A tryptophan on a β-strand, with a histidine nearby and arginine-rich loops around it, marked the binding site on this PilZ domain-containing protein from Sphingobium. The binder was a 119-residue nanobody. Nothing here was measured: both the structures and the effects of the mutations were computed predictions.

Target sequence: MTQEAPRIAPDMPRQRRETARDLVDFPTSIERGDTRLDVRLIDVSARGFHARCSDARFVRGEAVSVWLPQCGLVQARVMWGLRGCFGAQFMVPIDARTYPDILATLRGPAPANKAQGALPD

Starting nanobody: QVQLQESGGGLVQAGGSLRLSCAASGITFDNYFWAWYRQTPGKQRERIAIIYLGNYTEYVDSVKGRFTISRDDAKNTMYLQMNSLIPEDTAVYYCNLIIFGDDWAEQFWGRGTQVTVSS

Backbone model:
């Protein structure tokens, strides 16, 4: 039965992931409009990230930029938000050849929080 | 599908300890975190502890140093060790499981377990 009713998303099993996820604990910042917010990355892949946040609420569809070491501000779209955490996808997936270097930096010595704080850039 | 079963609640004297457990069945995804909430009558449910992947934890100030959240992923179980209990800790304690993927997340709740701390 090919009733092309748009019920694909709600009826699909959620067993599958598109990308493997690498655990991190990396303090960084998010820009949303003119606002900069402190967050911590909890996992990352070439396609996106999840972060915990204490004071902000994010809703699906919002455009944000996340600061990543070596990359600077990287554009992403919020895919889901719950109290204290959210998930986002990069607008452009990280190149598979460069992703391991970025991951190693995220897992290496953590940058000082002051390097992420209210610095303009 | 996902079912949560809480245990370990009960009556305890002030200064005592309890260990709460929450066991999950039916988890079919690898990415999830856990939280403990509590609720007293007439108040909103309060998240008191959360444990993320990689065992990173956060606590509200009122329980920090006295309560310890932990997880055993091989058993799909979360724990809350509650020490130095005071009457203000009296509440129904709820297990919360958050399962997520790249573009979705879903919450599950236990039915709650009563903790009563007598003076």
């Amino acid at each position: 039965m090919t009733q092309e009713a748009p019920r694909i998303a709600p009826d699909m099993p959620r067993q599958r992931r598109e990308t493997a996820r690498d655990l991190v604990d990396f303090p960084t910042s998010i820009e949303r409009g003119d606002t900069r917010l402190d967050v911590r990355l909890i996992d990352v892949s070439a396609r996106g990230f999840h972060a915990r946040c204490s004071d902000a609420r994010f809703v699906r569809g919002e455009a944000v930029s996340v600061w990543l070491p070596q990359c600077g501000l990287v554009q992403a779209r919020v895919m889901w938000g719950l109290r204290g955490c959210f998930g986002a996808q990069f607008m452009v997936p990280i190149d598979a050849r460069t992703y391991p270097d970025i991951l190693a930096t995220l897992r290496g010595p953590a940058p000082a929080n002051k390097a992420q704080g209210a610095l303009p850039d | 599908q996902v079912q949560l079963q809480e245990s370990g609640g009960g009556l305890v004297q002030a200064g005592g300890s309890l260990r709460l457990s929450c066991a999950a069945s039916g988890i079919t995804f690898d990415n999830y975190f856990w939280a403990w909430y509590r609720q007293t009558p007439g108040k909103q449910r309060e998240r008191i502890a959360i444990i993320y992947l990689g065992n990173y934890t956060e606590y509200v100030d009122s329980v920090k140093g006295r309560f310890t959240i932990s997880r055993d992923d091989a058993k799909n179980t979360m724990y809350l060790q509650m020490n130095s209990l005071i009457p203000e800790d009296t509440a129904v304690y709820y297990c919360n499981l958050i399962i997520f993927g790249d573009d979705w997340a879903e919450q599950f709740w236990g039915r709650g377990t009563q903790v009563t701390v007598s003076s």

Residues were numbered sequentially along each chain rather than by an antibody convention. In the starting model, the nanobody's CDR3 loop lay across the target's Trp80, His50 and Leu82, while CDR1 and CDR2 reached neighbouring patches. Each round mutated the current lead, initially the starting nanobody, and was judged against it.

The first round combined p.Asp103Asn and p.Trp104Ser in CDR3. Asp103 had packed against target Met79 and formed a backbone hydrogen bond with Arg60, while Trp104 only grazed target Trp80. The variant ranked about level and was not kept. In a shifted pose, Asn103 retained the hydrogen bond but lost Met79, and Ser104 still grazed Trp80, suggesting that neither original side chain was essential.

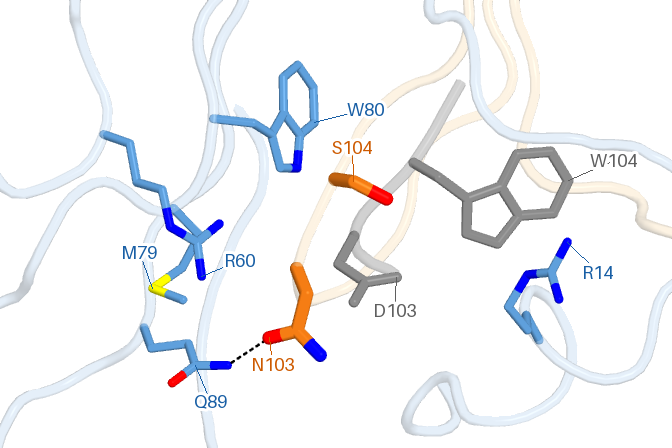
Mutations p.Asp103Asn and p.Trp104Ser near target Arg60, Met79 and Trp80, with old side chains gray, new ones orange and target residues blue. Here and below, any dashes link polar atoms that lie close in one sampled model; only those that persist from model to model count as bonds in the text.

Next, p.Phe100Asp replaced the CDR3 ring that rested on target His50 and Trp80. The modelled interface deteriorated sharply, and no reliable pose emerged. A short carboxylate probably could neither cover these rings nor repay the cost of shedding its water.

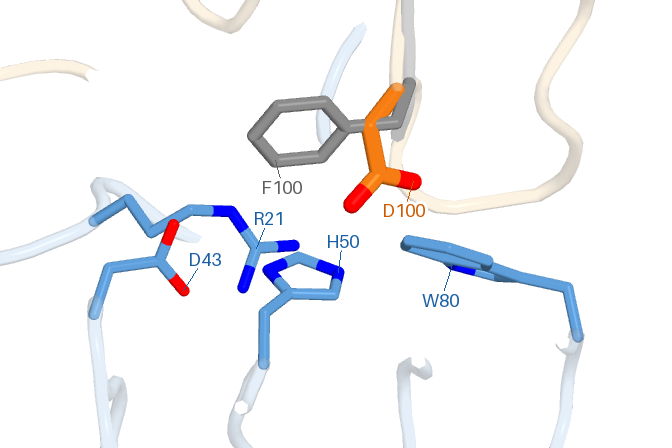
Mutation p.Phe100Asp, overlaid on the lead's pose, with target His50 and Trp80.

Round three paired p.Phe33Tyr with p.Gly101Ser. Phe33 of CDR1 had contacted target Ile42 and Cys85, and the backbone of Gly101 in CDR3 had hydrogen-bonded to target His50 and Trp80. The pair was predicted to impair binding. The placement became uncertain, and either added hydroxyl-bearing group could have been responsible.

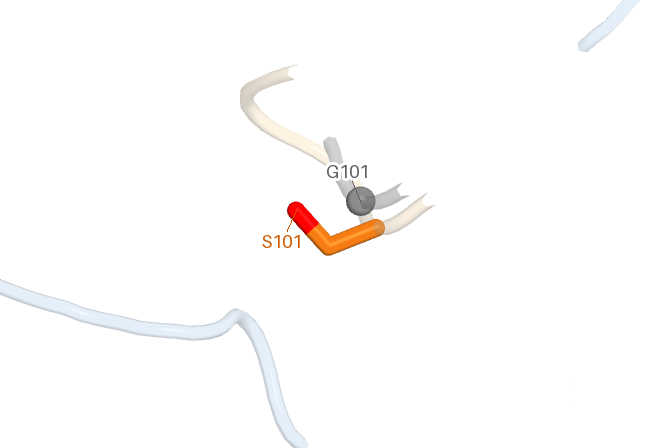
Mutation p.Gly101Ser, with no target residue near enough to draw.

With p.Phe100Leu, the ring lying on target His50 and Trp80 gave way to an aliphatic side chain. Predicted binding was essentially unchanged, and the lead stood. Leu100 covered both residues, and a shift brought the nanobody's Tyr52 against target Ile42 and its Glu58 against target Arg52. Position 100 apparently needed hydrophobic bulk more than aromaticity.

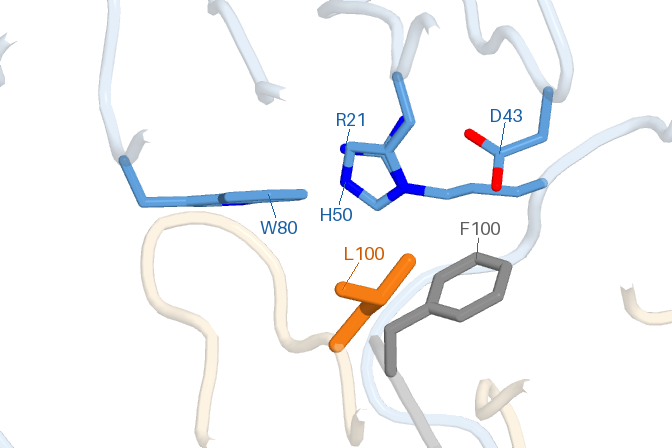
Mutation p.Phe100Leu beside target His50 and Trp80.

The mutation p.Asp102Ala removed a CDR3 carboxylate that formed a salt bridge with target Arg21 and a hydrogen bond with Thr19, despite lying near the like-charged Glu18. The modelled interaction got weaker. No dependable pose remained, suggesting that those polar bonds had outweighed the repulsion.

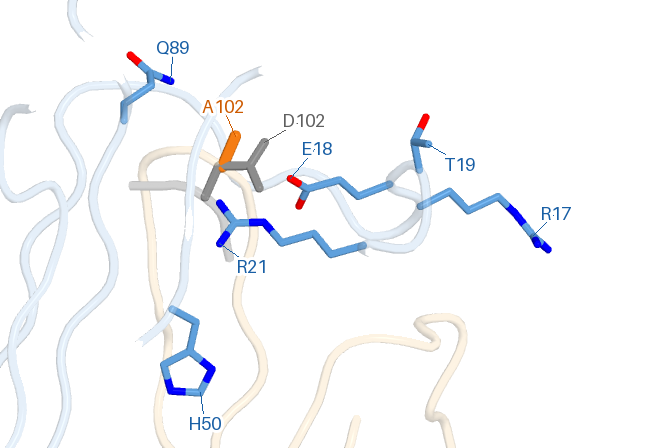
Mutation p.Asp102Ala near target Glu18, Thr19 and Arg21.

In CDR1, p.Phe29Asp and p.Asn31Tyr were tried together. Phe29 had leaned on target Arg14, and Asn31 had brushed target Arg21. This variant ranked worse and could not be placed with confidence. An acid might seem suited to nearby arginines, but the contacts did not explain the result or single out either mutation.

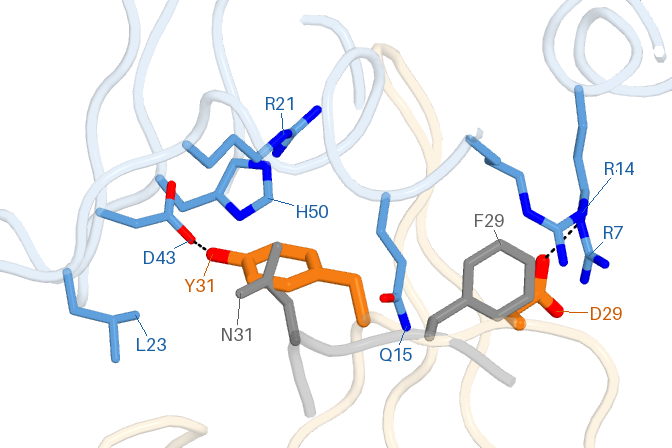
Mutations p.Phe29Asp and p.Asn31Tyr near target Arg14 and Arg21.

Round seven tested p.Gly101Val alone, at the residue whose backbone bonded to target His50 and Trp80. It was expected to reduce affinity severely, and the pose was left unresolved. Glycine permits close approach and unusual backbone angles, and a branched side chain probably denied the loop one or both.

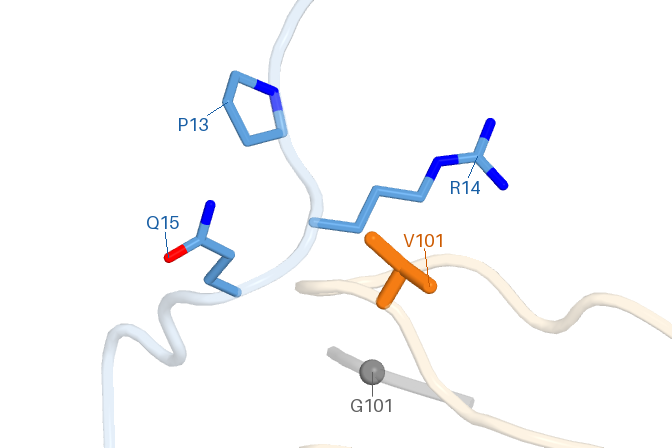
Mutation p.Gly101Val, overlaid on the lead's pose, with target Pro13, Arg14 and Gln15.

Then p.Asn31Trp and p.Gly101Tyr put large rings in place of the asparagine skimming target Arg21 and the glycine bonded to target His50 and Trp80. The design ranked far worse, without a trustworthy pose. Losing the glycine could have been enough, judging by the valine result, though the tryptophan's share was unknown.

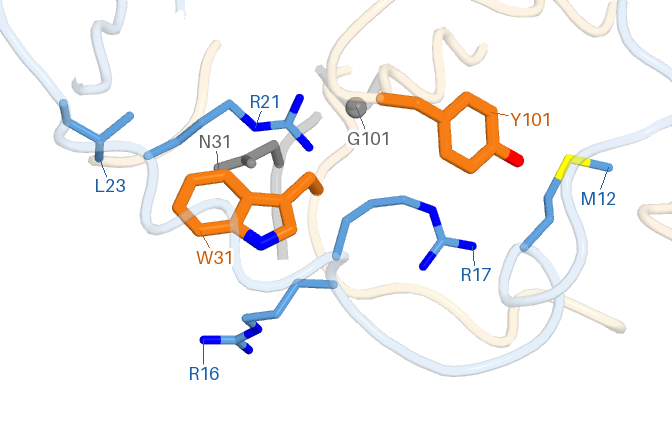
Mutations p.Gly101Tyr and p.Asn31Trp near target Arg16, Arg17 and Arg21.

On its own, p.Asn31Met lengthened the CDR1 residue that had only just reached target Arg21. The modelled interaction held steady, so the mutation was not adopted. Met31 lay against target Arg21 and Asp43, but nonpolar contact with these charged residues seemed to be worth little.

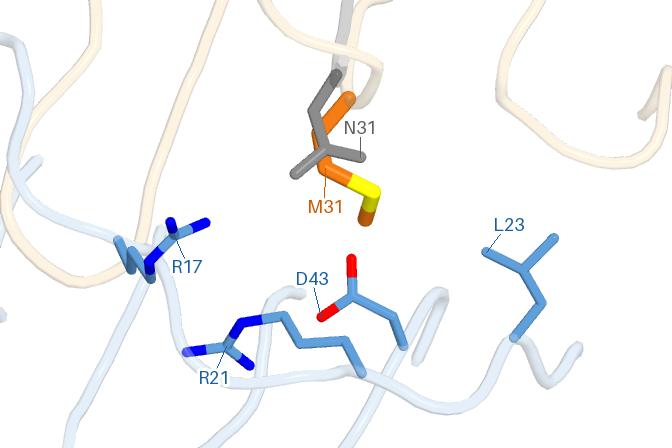
Mutation p.Asn31Met beside target Arg21 and Asp43.

Round ten joined p.Phe29Ser to p.Tyr56Ile in CDR2, replacing rings that had rested on target Arg14 and Asp25, respectively. The ranking scarcely moved, and the lead was retained. Ser29 had no stable partner, while Ile56 still met Asp25. The altered pose added packing by the nanobody's Tyr52 and Glu58 and a salt bridge from its Asp103 to target Arg16, which may have offset any loss.

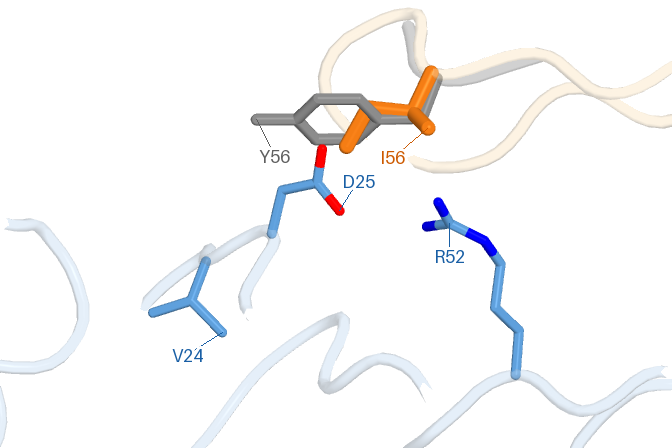
Mutation p.Tyr56Ile near target Val24, Asp25 and Arg52.

The pair p.Asn31Leu and p.Phe33Val changed the light contact with target Arg21 and the ring set against target Ile42 and Cys85. The modelled interface deteriorated, leaving no clear pose. Valine may have been too short to reach its partners, but leucine's effect was not separated.

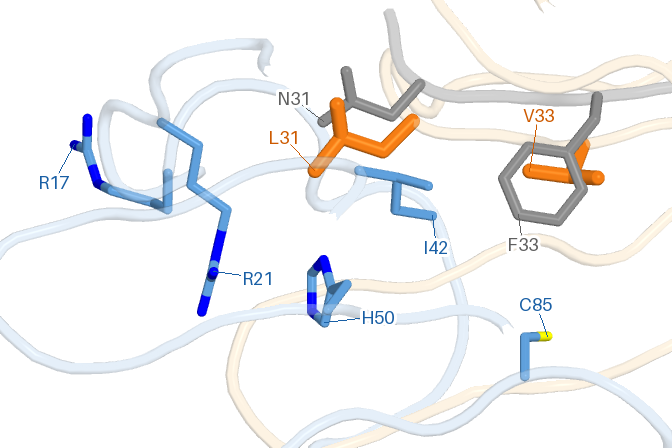
Mutations p.Asn31Leu and p.Phe33Val near target Arg21, Ile42 and Cys85.

In round twelve, p.Phe29His accompanied p.Leu53Phe. Phe29 had touched target Arg14, and Leu53 of CDR2 had packed against target Leu23. Together they were predicted to impair binding. The model gave no firm placement; a rigid ring may have fitted poorly at 53, although neither mutation was isolated.

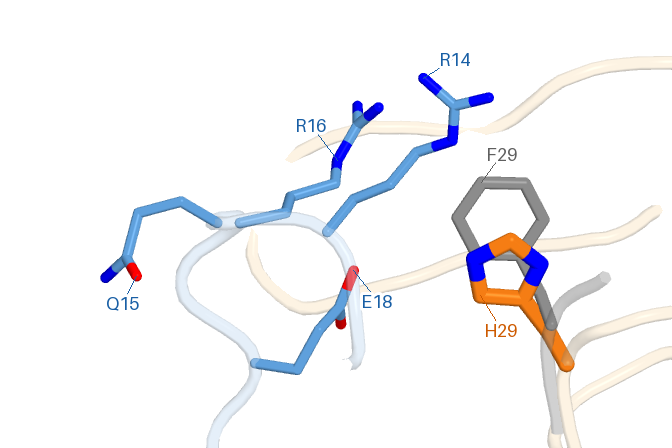
Mutation p.Phe29His near target Arg14, Gln15 and Arg16.

The mutation p.Gln107Glu put a charge on the CDR3 residue lying against target Leu82. The modelled interaction got stronger, and this variant became the current lead. Glu107 itself hardly reached Leu82, but the pose moved and the nanobody's Asp103 paired with target Arg16. That bridge had appeared in round ten without a net gain, so general attraction to the arginine-rich surface may also have mattered.

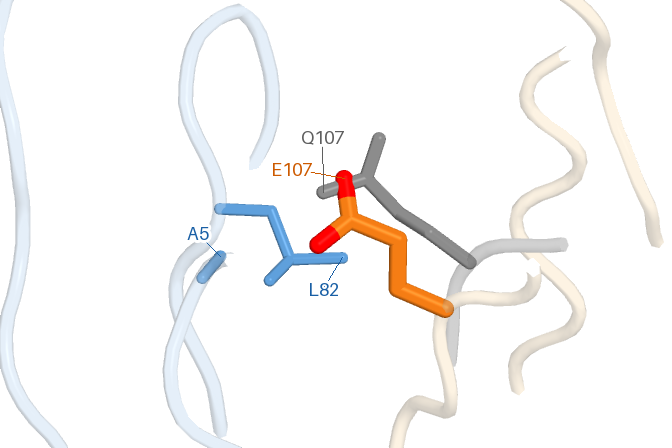
Mutation p.Gln107Glu with target Ala5 and Leu82.

In this lead, Phe29 merely brushed target Gln15, and p.Phe29Ser was now tested singly. Expected affinity stayed much the same, and phenylalanine was kept. The pose shifted and Ser29 found no lasting contact, suggesting that the ring had contributed little.

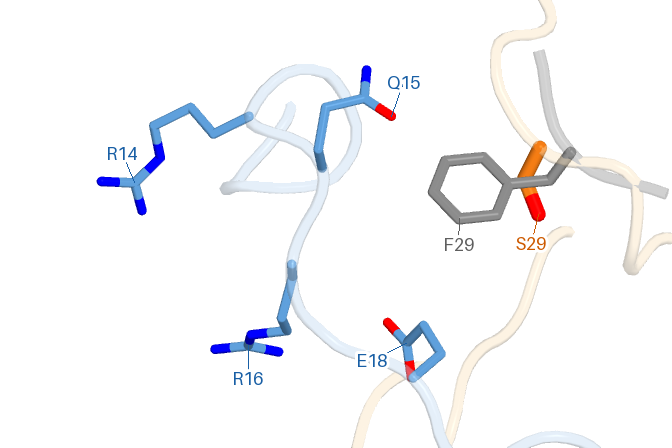
Mutation p.Phe29Ser near target Arg14 and Gln15.

Round fifteen brought together p.Leu53Arg, at the contact with target Leu23, and p.Phe100Tyr, at the contact with target His50 and Trp80. The combination was predicted to improve binding and was carried forward. In the adjusted pose, Tyr100 still covered both rings, while Arg53 kept Leu23 and added a salt bridge to target Asp43. Arginine's long stem and charged tip plausibly suited this mixed patch, but the credit could not be divided.

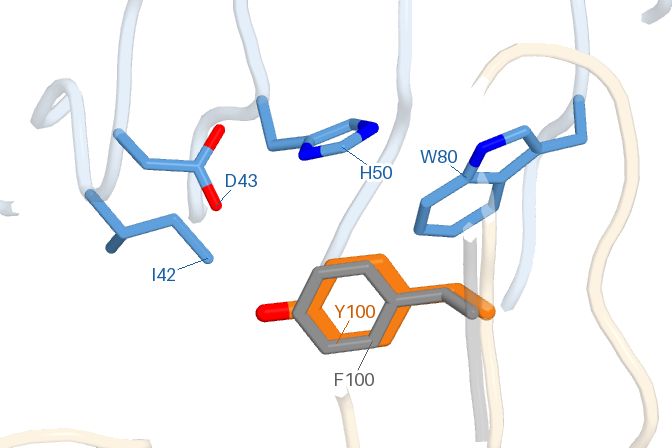
Mutation p.Phe100Tyr among target Ile42, Asp43, His50 and Trp80.

Next came p.Arg53Ser with p.Glu107Asp, shortening the arginine that met target Leu23 and Asp43 and the glutamate at the edge of target Leu82. The variant ranked alongside the lead without replacing it. Ser53 kept Leu23 but lost the salt bridge, whereas Asp107 packed on Leu82 and paired with target Arg83. The nanobody's Ile98 left Leu82 as the pose shifted. Gains and losses may have cancelled.

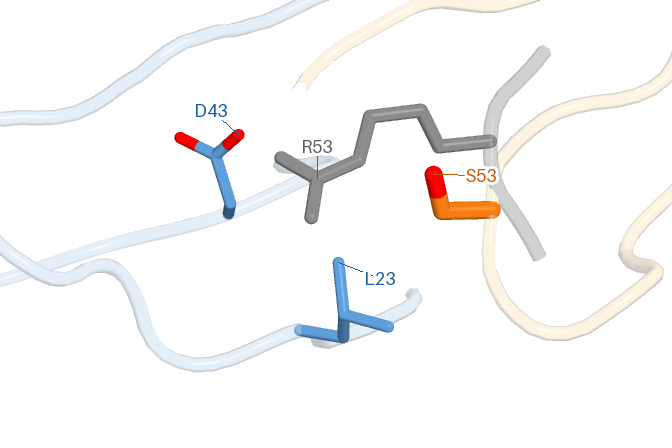
Mutation p.Arg53Ser beside target Leu23 and Asp43.

Round seventeen isolated p.Glu107Asp, again replacing the glutamate that skimmed target Leu82. The modelled interface was neither better nor worse, and glutamate stayed. Asp107 once more met Leu82 and bridged to target Arg83, so either acid appeared to serve. The similar result with and without Ser53 also implied that the bridge to target Asp43 was dispensable.

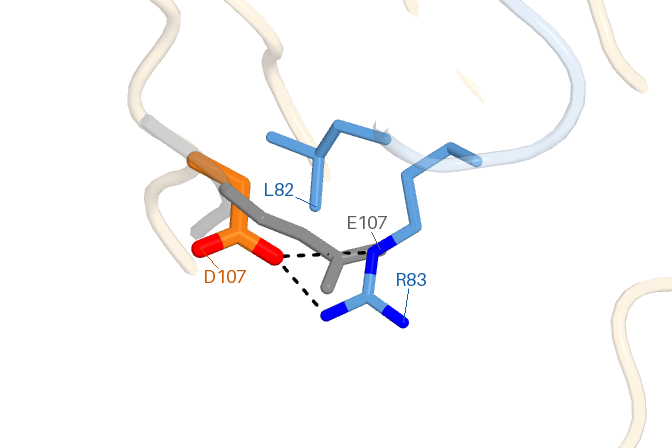
Mutation p.Glu107Asp beside target Leu82 and Arg83.

With p.Phe33Met, a flexible chain replaced the CDR1 ring, which in the current lead contacted target Cys85. The modelled interface improved, making this the new lead. Met33 kept that contact, and the nanobody resettled: its Ile98 and Glu107 packed against target Arg83, with Glu107 also forming a salt bridge, while its Arg53 let go of target Asp43. Methionine probably preserved nonpolar reach while allowing a closer fit elsewhere.

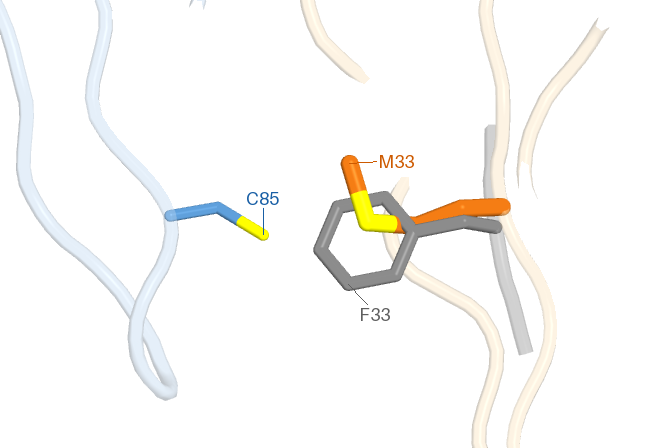
Mutation p.Phe33Met beside target Cys85.

The mutations p.Asn31Ser and p.Tyr56Val reduced the size of an asparagine that by then had no regular target contact and of the tyrosine lying on target Asp25. They were expected to enhance affinity, and both were kept. Ser31 remained free and Val56 still touched Asp25. As the pose shifted, the nanobody's Phe29 returned to target Arg14 and its Arg53 to target Asp43. Less bulk may have eased the fit, though neither mutation was tested alone.

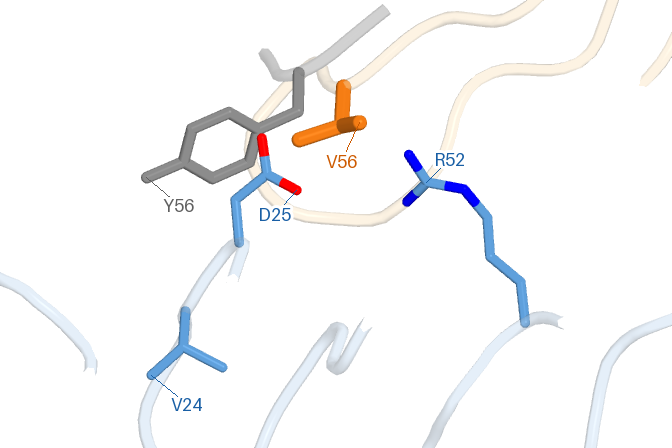
Mutation p.Tyr56Val near target Val24, Asp25 and Arg52.

That design was the best overall, ranking far above the start with a confidently predicted interface. It carried p.Asn31Ser, p.Phe33Met, p.Leu53Arg, p.Tyr56Val, p.Phe100Tyr and p.Gln107Glu.

Final nanobody: QVQLQESGGGLVQAGGSLRLSCAASGITFDSYMWAWYRQTPGKQRERIAIIYRGNVTEYVDSVKGRFTISRDDAKNTMYLQMNSLIPEDTAVYYCNLIIYGDDWAEEFWGRGTQVTVSS

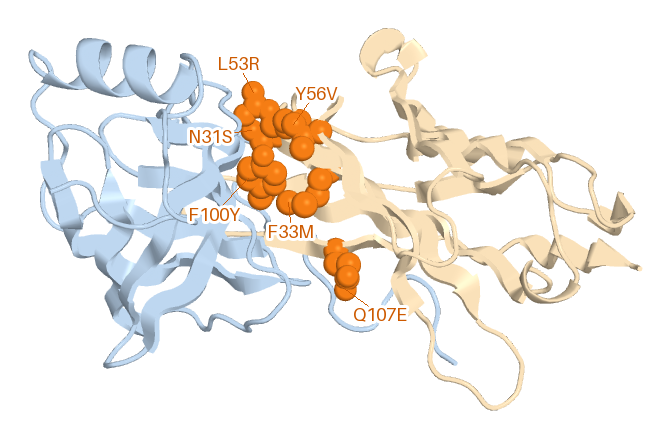
The whole final complex, with the target pale blue, the nanobody pale orange and side chains differing from the start as orange spheres.

On this target, the predictions favored a CDR3 core of three neighbouring residues: a hydrophobic or aromatic side chain at 100 over the target's His50 and Trp80, glycine at 101 with its backbone bonded to Trp80, and aspartate at 102 facing Thr19 and Arg21. Around that core, they favored an acid at binder position 107 near target Arg83 and a flexible nonpolar methionine at 33 against target Cys85. Arginine at 53 and small residues at 31 and 56 were supported only in combinations. The binder's Arg47, Tyr52, Glu58 and Ile98 also contacted the target's Arg83, Arg52 and Leu82 between them, but were never varied. Positions 29, 103 and 104 tolerated some substitution. The changes to avoid, according to the models, were an acid at 100, a side chain at 101 and loss of the carboxylate at 102.